The target is bacterial uL10, a protein of the large ribosomal subunit.

Target sequence: MITKEQKQVVVAELAELIRSASSLYFVDFTGMTVAQDQAFRRDLRAKGVTMRVAKNTLLLRALAEVGGYEIEDTKLAGQTAMILGASDPVAPAKVIRQHFEKLEKPRLKVAVVEGMYFGPSELKQVSELPTREDLIAGMLGSINAPISGIVGSLNAVMRDVASIIEEVAKKKAA

The site runs from a strand-and-loop patch around Glu114 and Phe118, past Leu129, to helices bearing Met139 and Val161. It is largely hydrophobic, with charged residues scattered along it. The binder is a 66-residue miniprotein that meets it with two helices and their connecting loop.

Starting binder: SEVKRTKIIIRMIIRIFEDWKELVRESGRSEERKEEIIRGLEKLKEIILEHLRRELRRAEEEAANQ

A model of the two together, with the target as the first chain:
Amino acid sequence: MITKEQKQVVVAELAELIRSASSLYFVDFTGMTVAQDQAFRRDLRAKGVTMRVAKNTLLLRALAEVGGYEIEDTKLAGQTAMILGASDPVAPAKVIRQHFEKLEKPRLKVAVVEGMYFGPSELKQVSELPTREDLIAGMLGSINAPISGIVGSLNAVMRDVASIIEEVAKKKAA
Amino acid sequence: SEVKRTKIIIRMIIRIFEDWKELVRESGRSEERKEEIIRGLEKLKEIILEHLRRELRRAEEEAANQ
Repeated sequence: MITKEQKQVVVAELAELIRSASSLYFVDFTGMTVAQDQAFRRDLRAKGVTMRVAKNTLLLRALAEVGGYEIEDTKLAGQTAMILGASDPVAPAKVIRQHFEKLEKPRLKVAVVEGMYFGPSELKQVSELPTREDLIAGMLGSINAPISGIVGSLNAVMRDVASIIEEVAKKKAA
Repeated sequence: SEVKRTKIIIRMIIRIFEDWKELVRESGRSEERKEEIIRGLEKLKEIILEHLRRELRRAEEEAANQ
């Protein structure tokens, strides 16, 4: 059992994670074996995605401290892990779906992506959103998706941006 | 569903363009060149968002007809 001071430290840590997240996913991880949990956490880490297990009361307090979230405590009933999107708000949904389809674990309770809420039955819909990388590739390439229609002078701007992105990516990889 | 999908895509694209503008600001290009690129990014964003806003209106009309 942790003290009131320790609870406040945990709430502050959770709130900071929530503030920096591009998306939030709350899952029921009940019944996962150690091997299943390790595989799930490994796949999340490969995508740069953070997972935190905490008591529902602490999660709700952190959400309230950040503000702007409308998540009822009944939506989190039972054991909960919070999964936080990094640069790509959709990547966590894909990992959750991959494991859920194979093992029926973990199970989505609620997801928040760009201010939109998704329930357990909507996991497929969230996972099928284009990733950030998909959207960038469409805008930088000559793809005929809804982002098409770039004219010549704007193509030059896109080449400059692509060059800058490549420069930053090479420096980070080095 | 289609309404939610299109709204999320619009928001993601806005964030991508904000991130791109920040990358340009942090680059080693001259200030004059940075402003030129940022103006081009704003024009491109407007073109893309206009197409997506038409898709959003279409999706909203279809949802209202169900």

Every structure and binding outcome here comes from computation, not measurement. Residues numbered up to 66 below are the binder's, and higher numbers are the target's. Each mutant is compared with the parent sequence, the best design so far.

## Mutant 1

In Arg11Gln/Phe17Asp/Leu41Ile/Glu55Ala, the original Arg11 hydrogen-bonds to the Glu114 backbone, Phe17 touches Met139, Leu41 meets Val157 and Val161, and Glu55 has no stable partner. This variant is thought to leave the binder about as able to bind. Gln11 loses the hydrogen bond, Asp17 leaves Met139, and Ile41 keeps only Val161. Ile13 now packs against Met139, perhaps compensating.

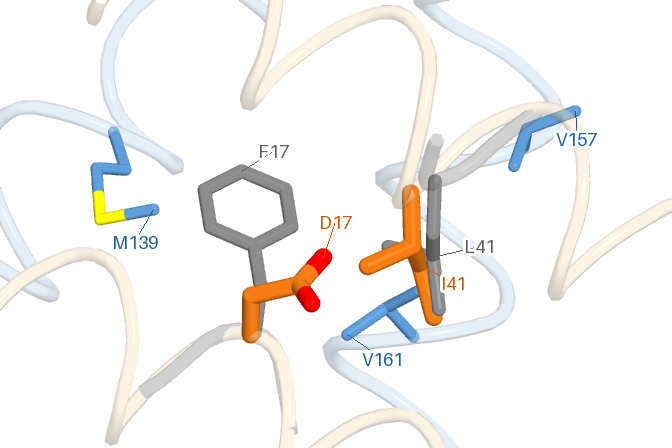
Leu41Ile and Phe17Asp with Met139, Val157 and Val161, showing old side chains in gray, new ones in orange and target residues in blue. Only one of the repeated predictions is pictured each time, with dashes for its possible hydrogen bonds; the description keeps to bonds found in a majority of the models.

## Mutant 2

Next comes Lys4Asn/Arg5Trp/Trp20Phe/Leu23Tyr. Lys4 pairs with Glu122, Arg5 bonds to the Glu128 backbone, Trp20 lies between the target helices, and Leu23 grazes Ile165. The prediction is a large regression. Asn4 disengages, although Trp5 reaches Phe118, Phe20 adds Ile165, and Tyr23 rests on Ile165 and Val168. The added aromatic packing apparently cannot offset losses elsewhere.

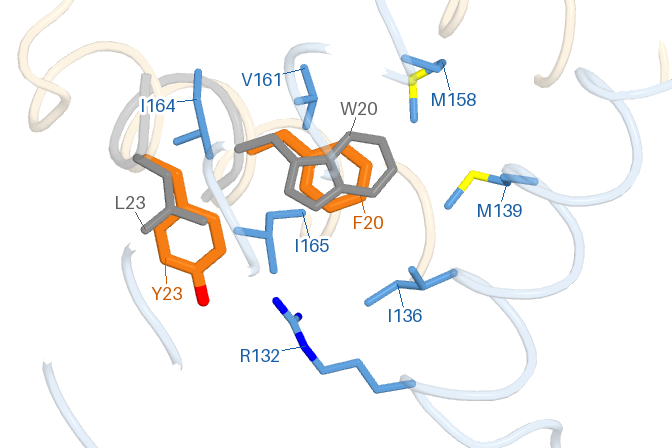
Trp20Phe and Leu23Tyr with Ile136, Met139, Val161 and Ile165.

## Mutant 3

Ile13Met/Arg15Ile/Phe17Tyr/Arg29Lys changes two residues beside Met139, along with the arginines that pair with Glu114 and Glu167, respectively. In the model, this makes for a much worse binder. Met13 and Tyr17 both contact Met139, but neither Ile15 nor Lys29 forms a salt bridge. Losing those charge pairs together may be the cost.

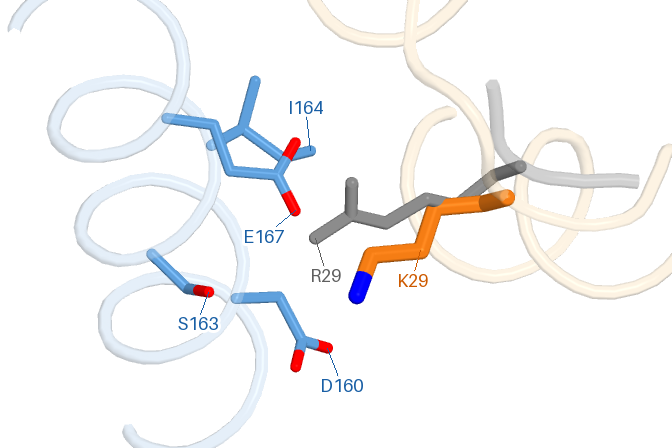
Arg29Lys with Asp160, Ile164 and Glu167.

## Mutant 4

Lys4Leu/Arg5Leu/Ile9Val/Ile37Gly removes the polar links to Glu122 and Glu128 and trims the residues touching Pro130 and Asp160. It seems to leave predicted complex formation about unaffected. Leu4 still covers Met116 and Phe118, Leu5 and Val9 meet Leu129, and Gly37 hardly reaches the target. Hydrophobic packing, and a new Arg29 salt bridge to Asp160, plausibly make up the difference.

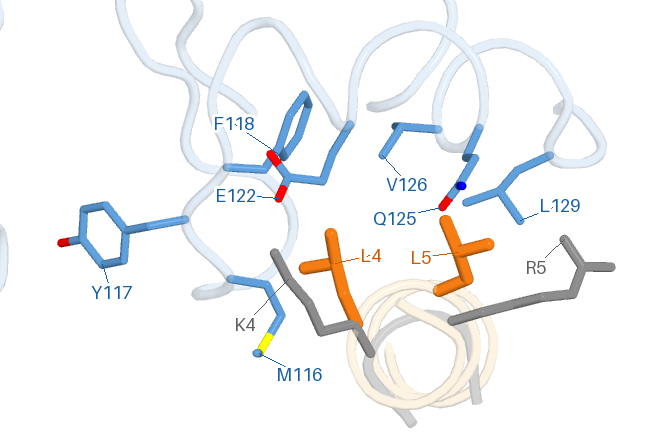
Lys4Leu and Arg5Leu with Met116, Phe118, Glu122 and Leu129.

## Mutant 5

Before Ile16Leu/Phe17Ala/Ile37Leu/Glu55Ala, Ile16 nestles among Arg132, Leu135, Ile136 and Met139. Phe17 touches Met139, Ile37 touches Asp160, and Glu55 is free of the target. Predicted binding deteriorates sharply. Leu16 loses Arg132, Ala17 loses Met139, and Leu37 adds Val157. Leucine branches farther from the backbone than isoleucine, so it may fit position 16 less well.

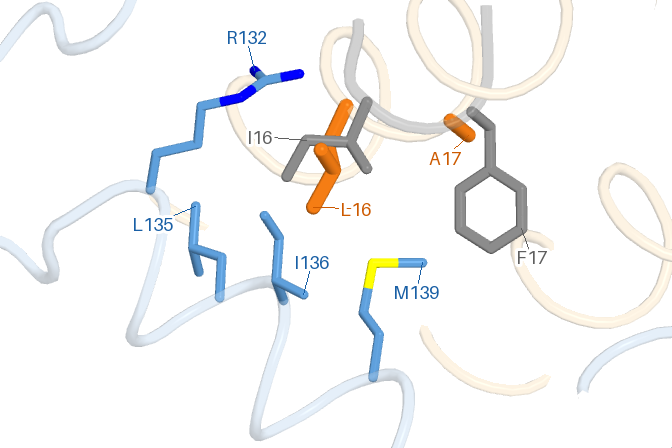
Ile16Leu and Phe17Ala with Arg132, Leu135, Ile136 and Met139.

## Mutant 6

Phe17Asn/Arg33Lys alters a Met139 contact and the helix 2 salt bridge to Asp160. The binder is expected to bind about as well as before. Asn17 makes no lasting contact, while Lys33 keeps the bridge. Phe17 therefore looks dispensable, and either positive side chain seems to serve at 33.

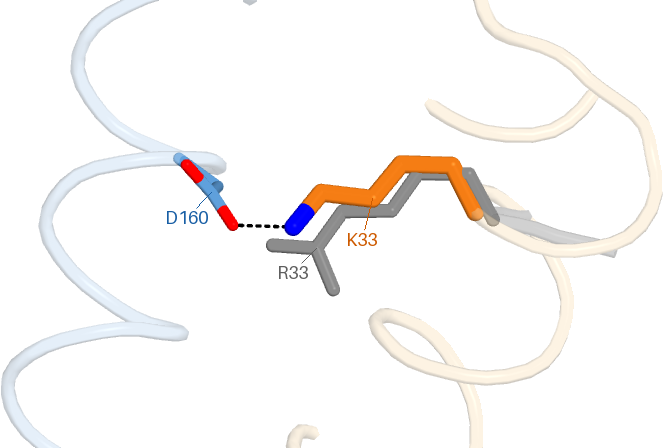
Arg33Lys with Asp160.

## Mutant 7

Arg11His/Ile13Arg/Arg29Phe/Arg33Ala replaces the arginines facing Glu114, Glu167 and Asp160, plus an isoleucine brushing Leu135 and Met139. The computed result falls far below the parent sequence. His11 keeps the backbone hydrogen bond, but Phe29 and Ala33 lose the target, and Arg13 brings charge against hydrophobic Leu135 and Met139. Both the broken salt bridges and the misplaced charge could hurt.

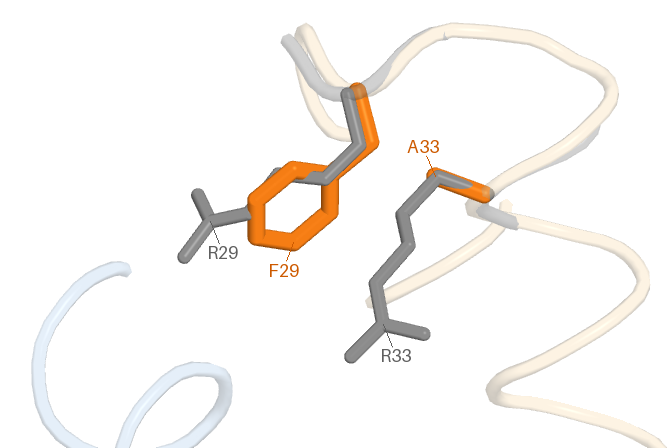
Arg29Phe and Arg33Ala, with the old binder laid onto the new pose and no target residue close enough to draw.

## Mutant 8

Phe17Ala/Trp20Leu shrinks two helix 1 aromatics. Both touch Met139, and Trp20 also reaches Ile136, Met158 and Val161. The pair makes for a better predicted binder and becomes the parent sequence. Ala17 is out of contact, Leu20 sits against Val161 and Ile165, and Ile13 settles onto Leu135 and Met139. Less bulk may let the helix seat better, though neither mutation is tested alone.

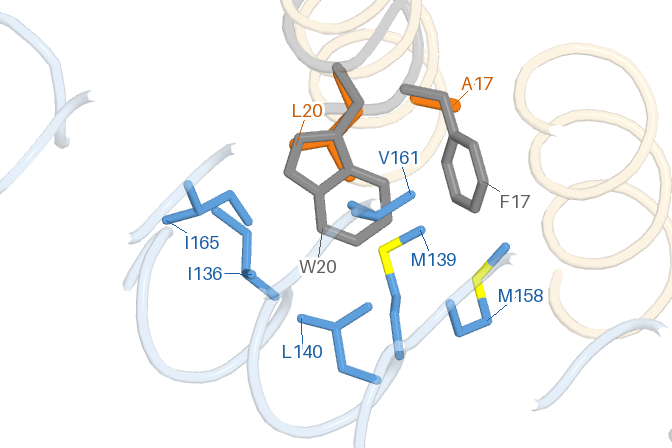
Trp20Leu and Phe17Ala with Ile136, Met139, Val161 and Ile165.

## Mutant 9

Arg11Glu/Ser27Ile/Arg33His/Leu41Met changes the partners of Glu114, Ile164, Asp160 and the Met158/Val161 patch, respectively. It seems to strongly disfavor the modelled complex. Ile27 keeps Ile164 and Met41 keeps Val161, but His33 disengages and Glu11 puts a negative charge beside Glu114. Repulsion at one end of the site and a lost salt bridge at the other are likely causes.

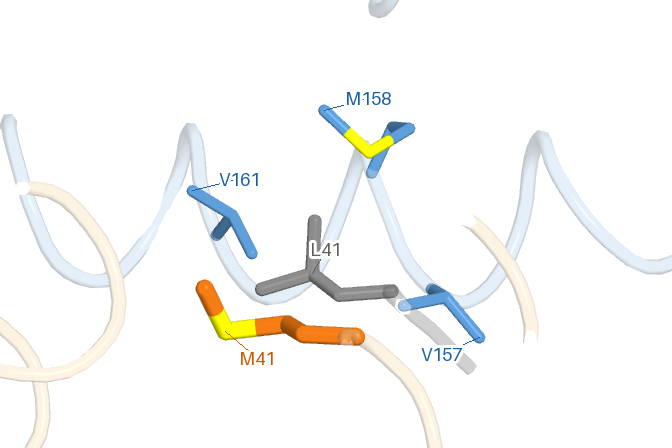
Leu41Met with Val157, Met158 and Val161.

## Mutant 10

In Arg11His/Leu23Val/Arg33Trp/Ile47Gln, the outgoing arginines bond to Glu114 and Asp160, while Leu23 and Ile47 only skim the target. Binding probably deteriorates, according to the prediction. His11 lacks the hydrogen bond this time, Val23 touches Val168, and Gln47 makes no contact. Trp33 moves to Ile164, which may be a poor trade for the Asp160 salt bridge.

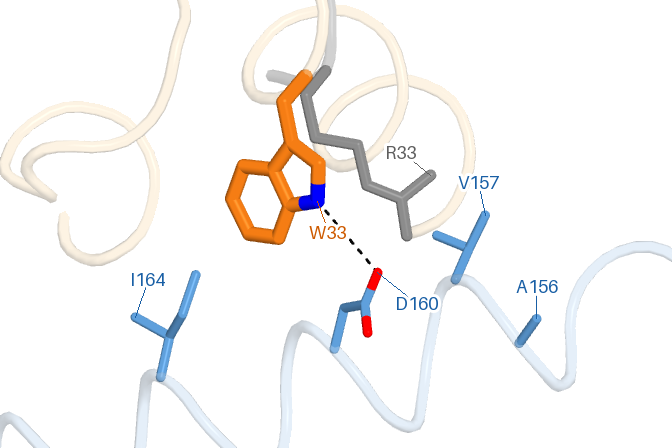
Arg33Trp with Asp160 and Ile164.

## Mutant 11

Lys4Leu/Ile8Met/Leu20Lys/Glu36Leu replaces Lys4 and Ile8 on the Phe118 patch, Leu20 against Val161 and Ile165, and Glu36 at the fringe of Val157. This variant is predicted to be far less able to bind. Its placement is too uncertain to read new contacts. Leu4 was tolerated in mutant 4, and a charged Lys20 facing hydrophobic residues is one suspect.

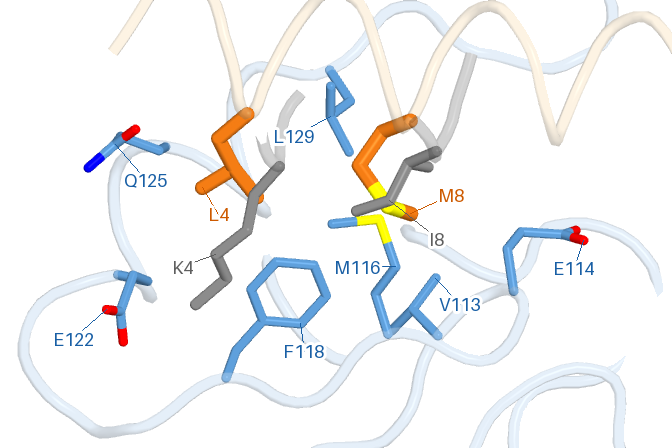
Ile8Met and Lys4Leu with Met116, Phe118, Glu122 and Leu129.

## Mutant 12

Before Glu2Gln/Arg5Glu/Ile8Val/Ile37Leu, Glu2 has no partner, Arg5 bonds to the Glu128 backbone, Ile8 lies among Glu114, Met116, Phe118 and Leu129, and Ile37 meets Val157 and Asp160. The prediction is an improvement, and this becomes the parent sequence. Gln2 stays free, Glu5 touches Leu129 without the hydrogen bond, Val8 adds Val113, and Leu37 keeps the same neighbors. Arg29 also gains a bridge to Asp160. The smaller valine may fit more snugly, but the credit belongs to the set.

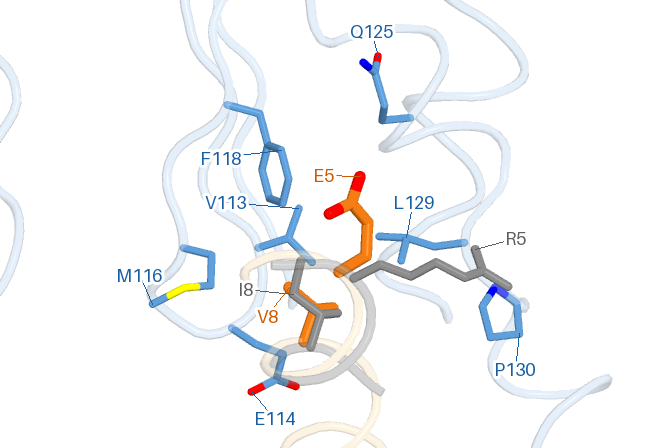
Ile8Val and Arg5Glu with Val113, Met116, Phe118 and Leu129.

## Mutant 13

Val8Ala/Arg11Gln/Ile16Leu/Gly40Ala changes two well-packed helix 1 residues, the Glu114 hydrogen-bond donor, and a glycine near Val157. It makes for a much worse modelled binder. Ala8 retains only Leu129, Gln11 loses the bond, Leu16 again loses Arg132, and Ala40 touches Val157. Gln11 was tolerated in mutant 1, so an underfilled position 8 and the reshaped position 16 are likelier explanations.

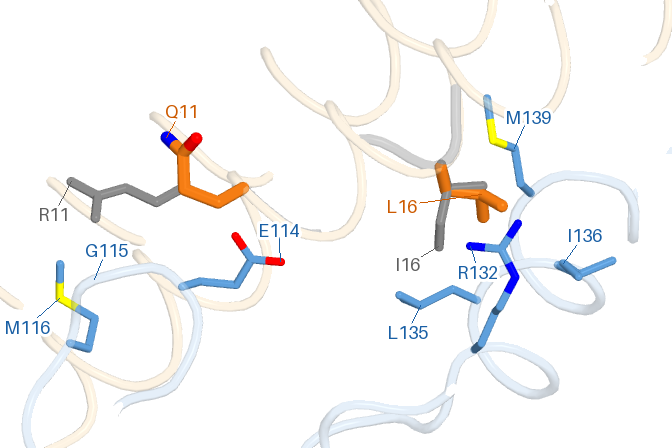
Ile16Leu and Arg11Gln with Glu114, Arg132, Leu135 and Met139.

## Mutant 14

Ile9Leu/Leu44Tyr swaps a residue resting on Leu129 and Pro130 and another on Met139, Ile143 and Met158. The computation suggests it disfavors complex formation. Leu9 adds Leu135, and Tyr44 hydrogen-bonds to Ser142 and the Met139 backbone, yet Ile13 loses Met139. The ring may disturb nearby packing, though Leu9 could also be responsible.

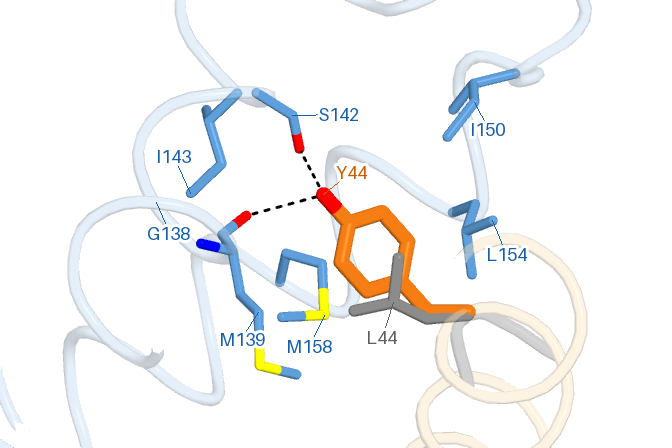
Leu44Tyr with Met139, Ser142, Ile150 and Met158.

## Mutant 15

Ile9Leu/Glu36Asn/Leu41Trp/Leu44Phe revisits those positions, also changing Glu36 near Val157 and Leu41 on Met158 and Val161. Predicted binding drops steeply. Leu9 again adds Leu135, and Asn36 stays marginal. Trp41 shifts to Met139 and Leu140, Phe44 adds Leu154, and Ile16 loses Met139. The two rings plausibly crowd the space around that methionine.

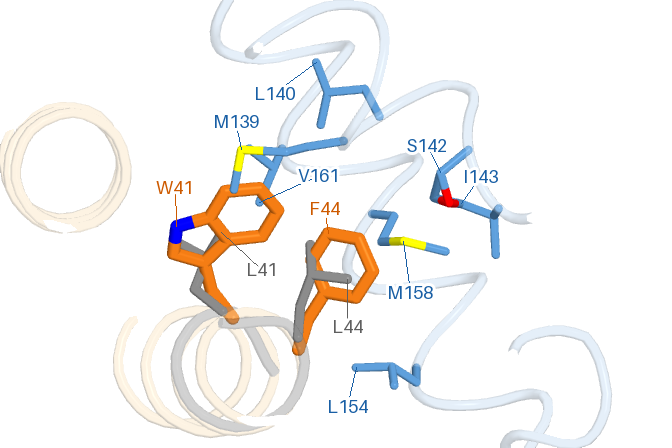
Leu44Phe and Leu41Trp with Met139, Leu140, Leu154 and Met158.

## Mutant 16

Glu5Arg/Val8Ile/Ile13Thr/Leu37Ile restores the starting residues facing Leu129, the Phe118 patch and Asp160, and replaces Ile13 on Leu135 and Met139. The binder is expected to be much less able to bind. Arg5 regains its hydrogen bond, Ile8 loses Val113, Ile37 keeps its neighbors, and Thr13 disengages. The drop exceeds the gain in mutant 12, hinting that a small polar residue at 13 adds to the cost of the reversions.

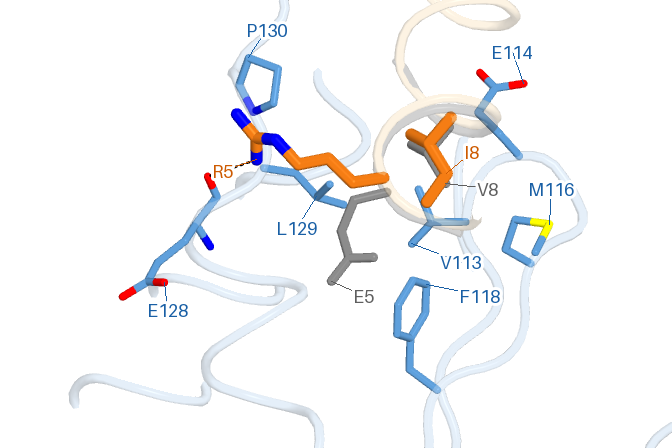
Val8Ile and Glu5Arg with Val113, Phe118, Glu128 and Leu129.

## Mutant 17

Arg15Leu/Leu44Ala removes a salt bridge to Glu114 and cuts back the residue on Met139, Ile143 and Met158. The model shows essentially no change from the parent sequence. Both new side chains only graze the target. Neither original contact seems essential, which shifts suspicion in mutant 3 toward its other mutations.

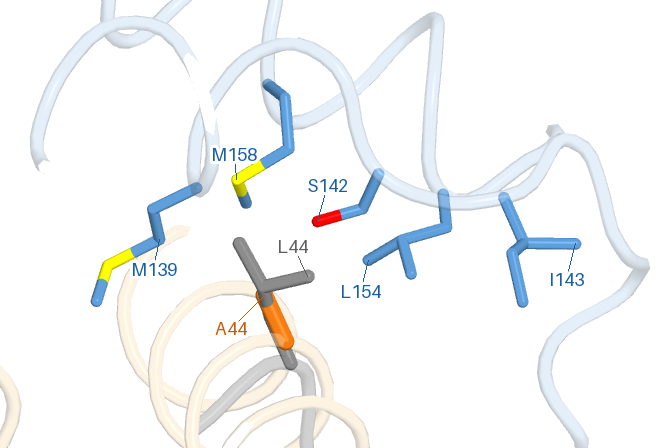
Leu44Ala with Met139, Ile143 and Met158.

## What this target wants

The best design is mutant 12, carrying Glu2Gln/Arg5Glu/Ile8Val/Phe17Ala/Trp20Leu/Ile37Leu. It is predicted to bind far better than the start, with a confidently modelled interface.

Final binder: SQVKETKVIIRMIIRIAEDLKELVRESGRSEERKEELIRGLEKLKEIILEHLRRELRRAEEEAANQ

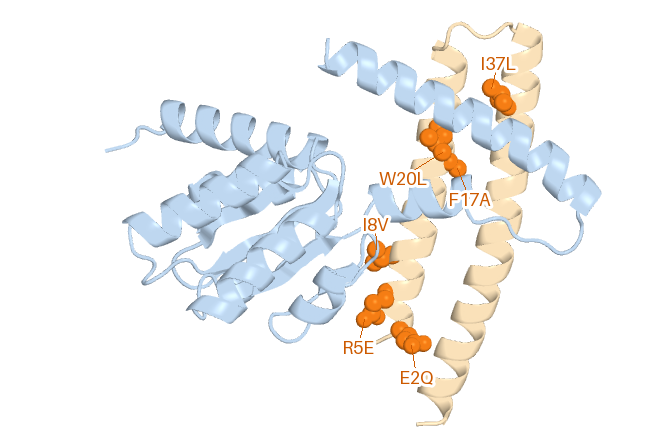
The final complex, with the target pale blue, the binder pale orange and side chains that differ from the start as orange spheres.

Because mutations came in groups, single-position preferences are inferences. The predictions favor a stripe of modest aliphatic side chains along helix 1: valine at 8 on the Met116/Phe118 patch, isoleucine at 13 and 16 against Leu135 and Met139, and leucine at 20 by Ile165, with little bulk at 17. Leucines at 37, 41 and 44 continue the packing on helix 2, although smaller residues were tolerated at 37 and 44.

They also favor positive charge opposite Asp160 and Glu167, with arginine at 29 and arginine or lysine at 33. The polar contacts at 4, 5, 11 and 15 look more negotiable.

The predictions argue against aromatics at 41 and 44, leucine at 9 or 16, alanine at 8, charged or polar residues at 13 and 20, and a negative charge beside Glu114. Overall, they favor side chains that fit the hydrophobic surface over larger ones that simply touch more of it.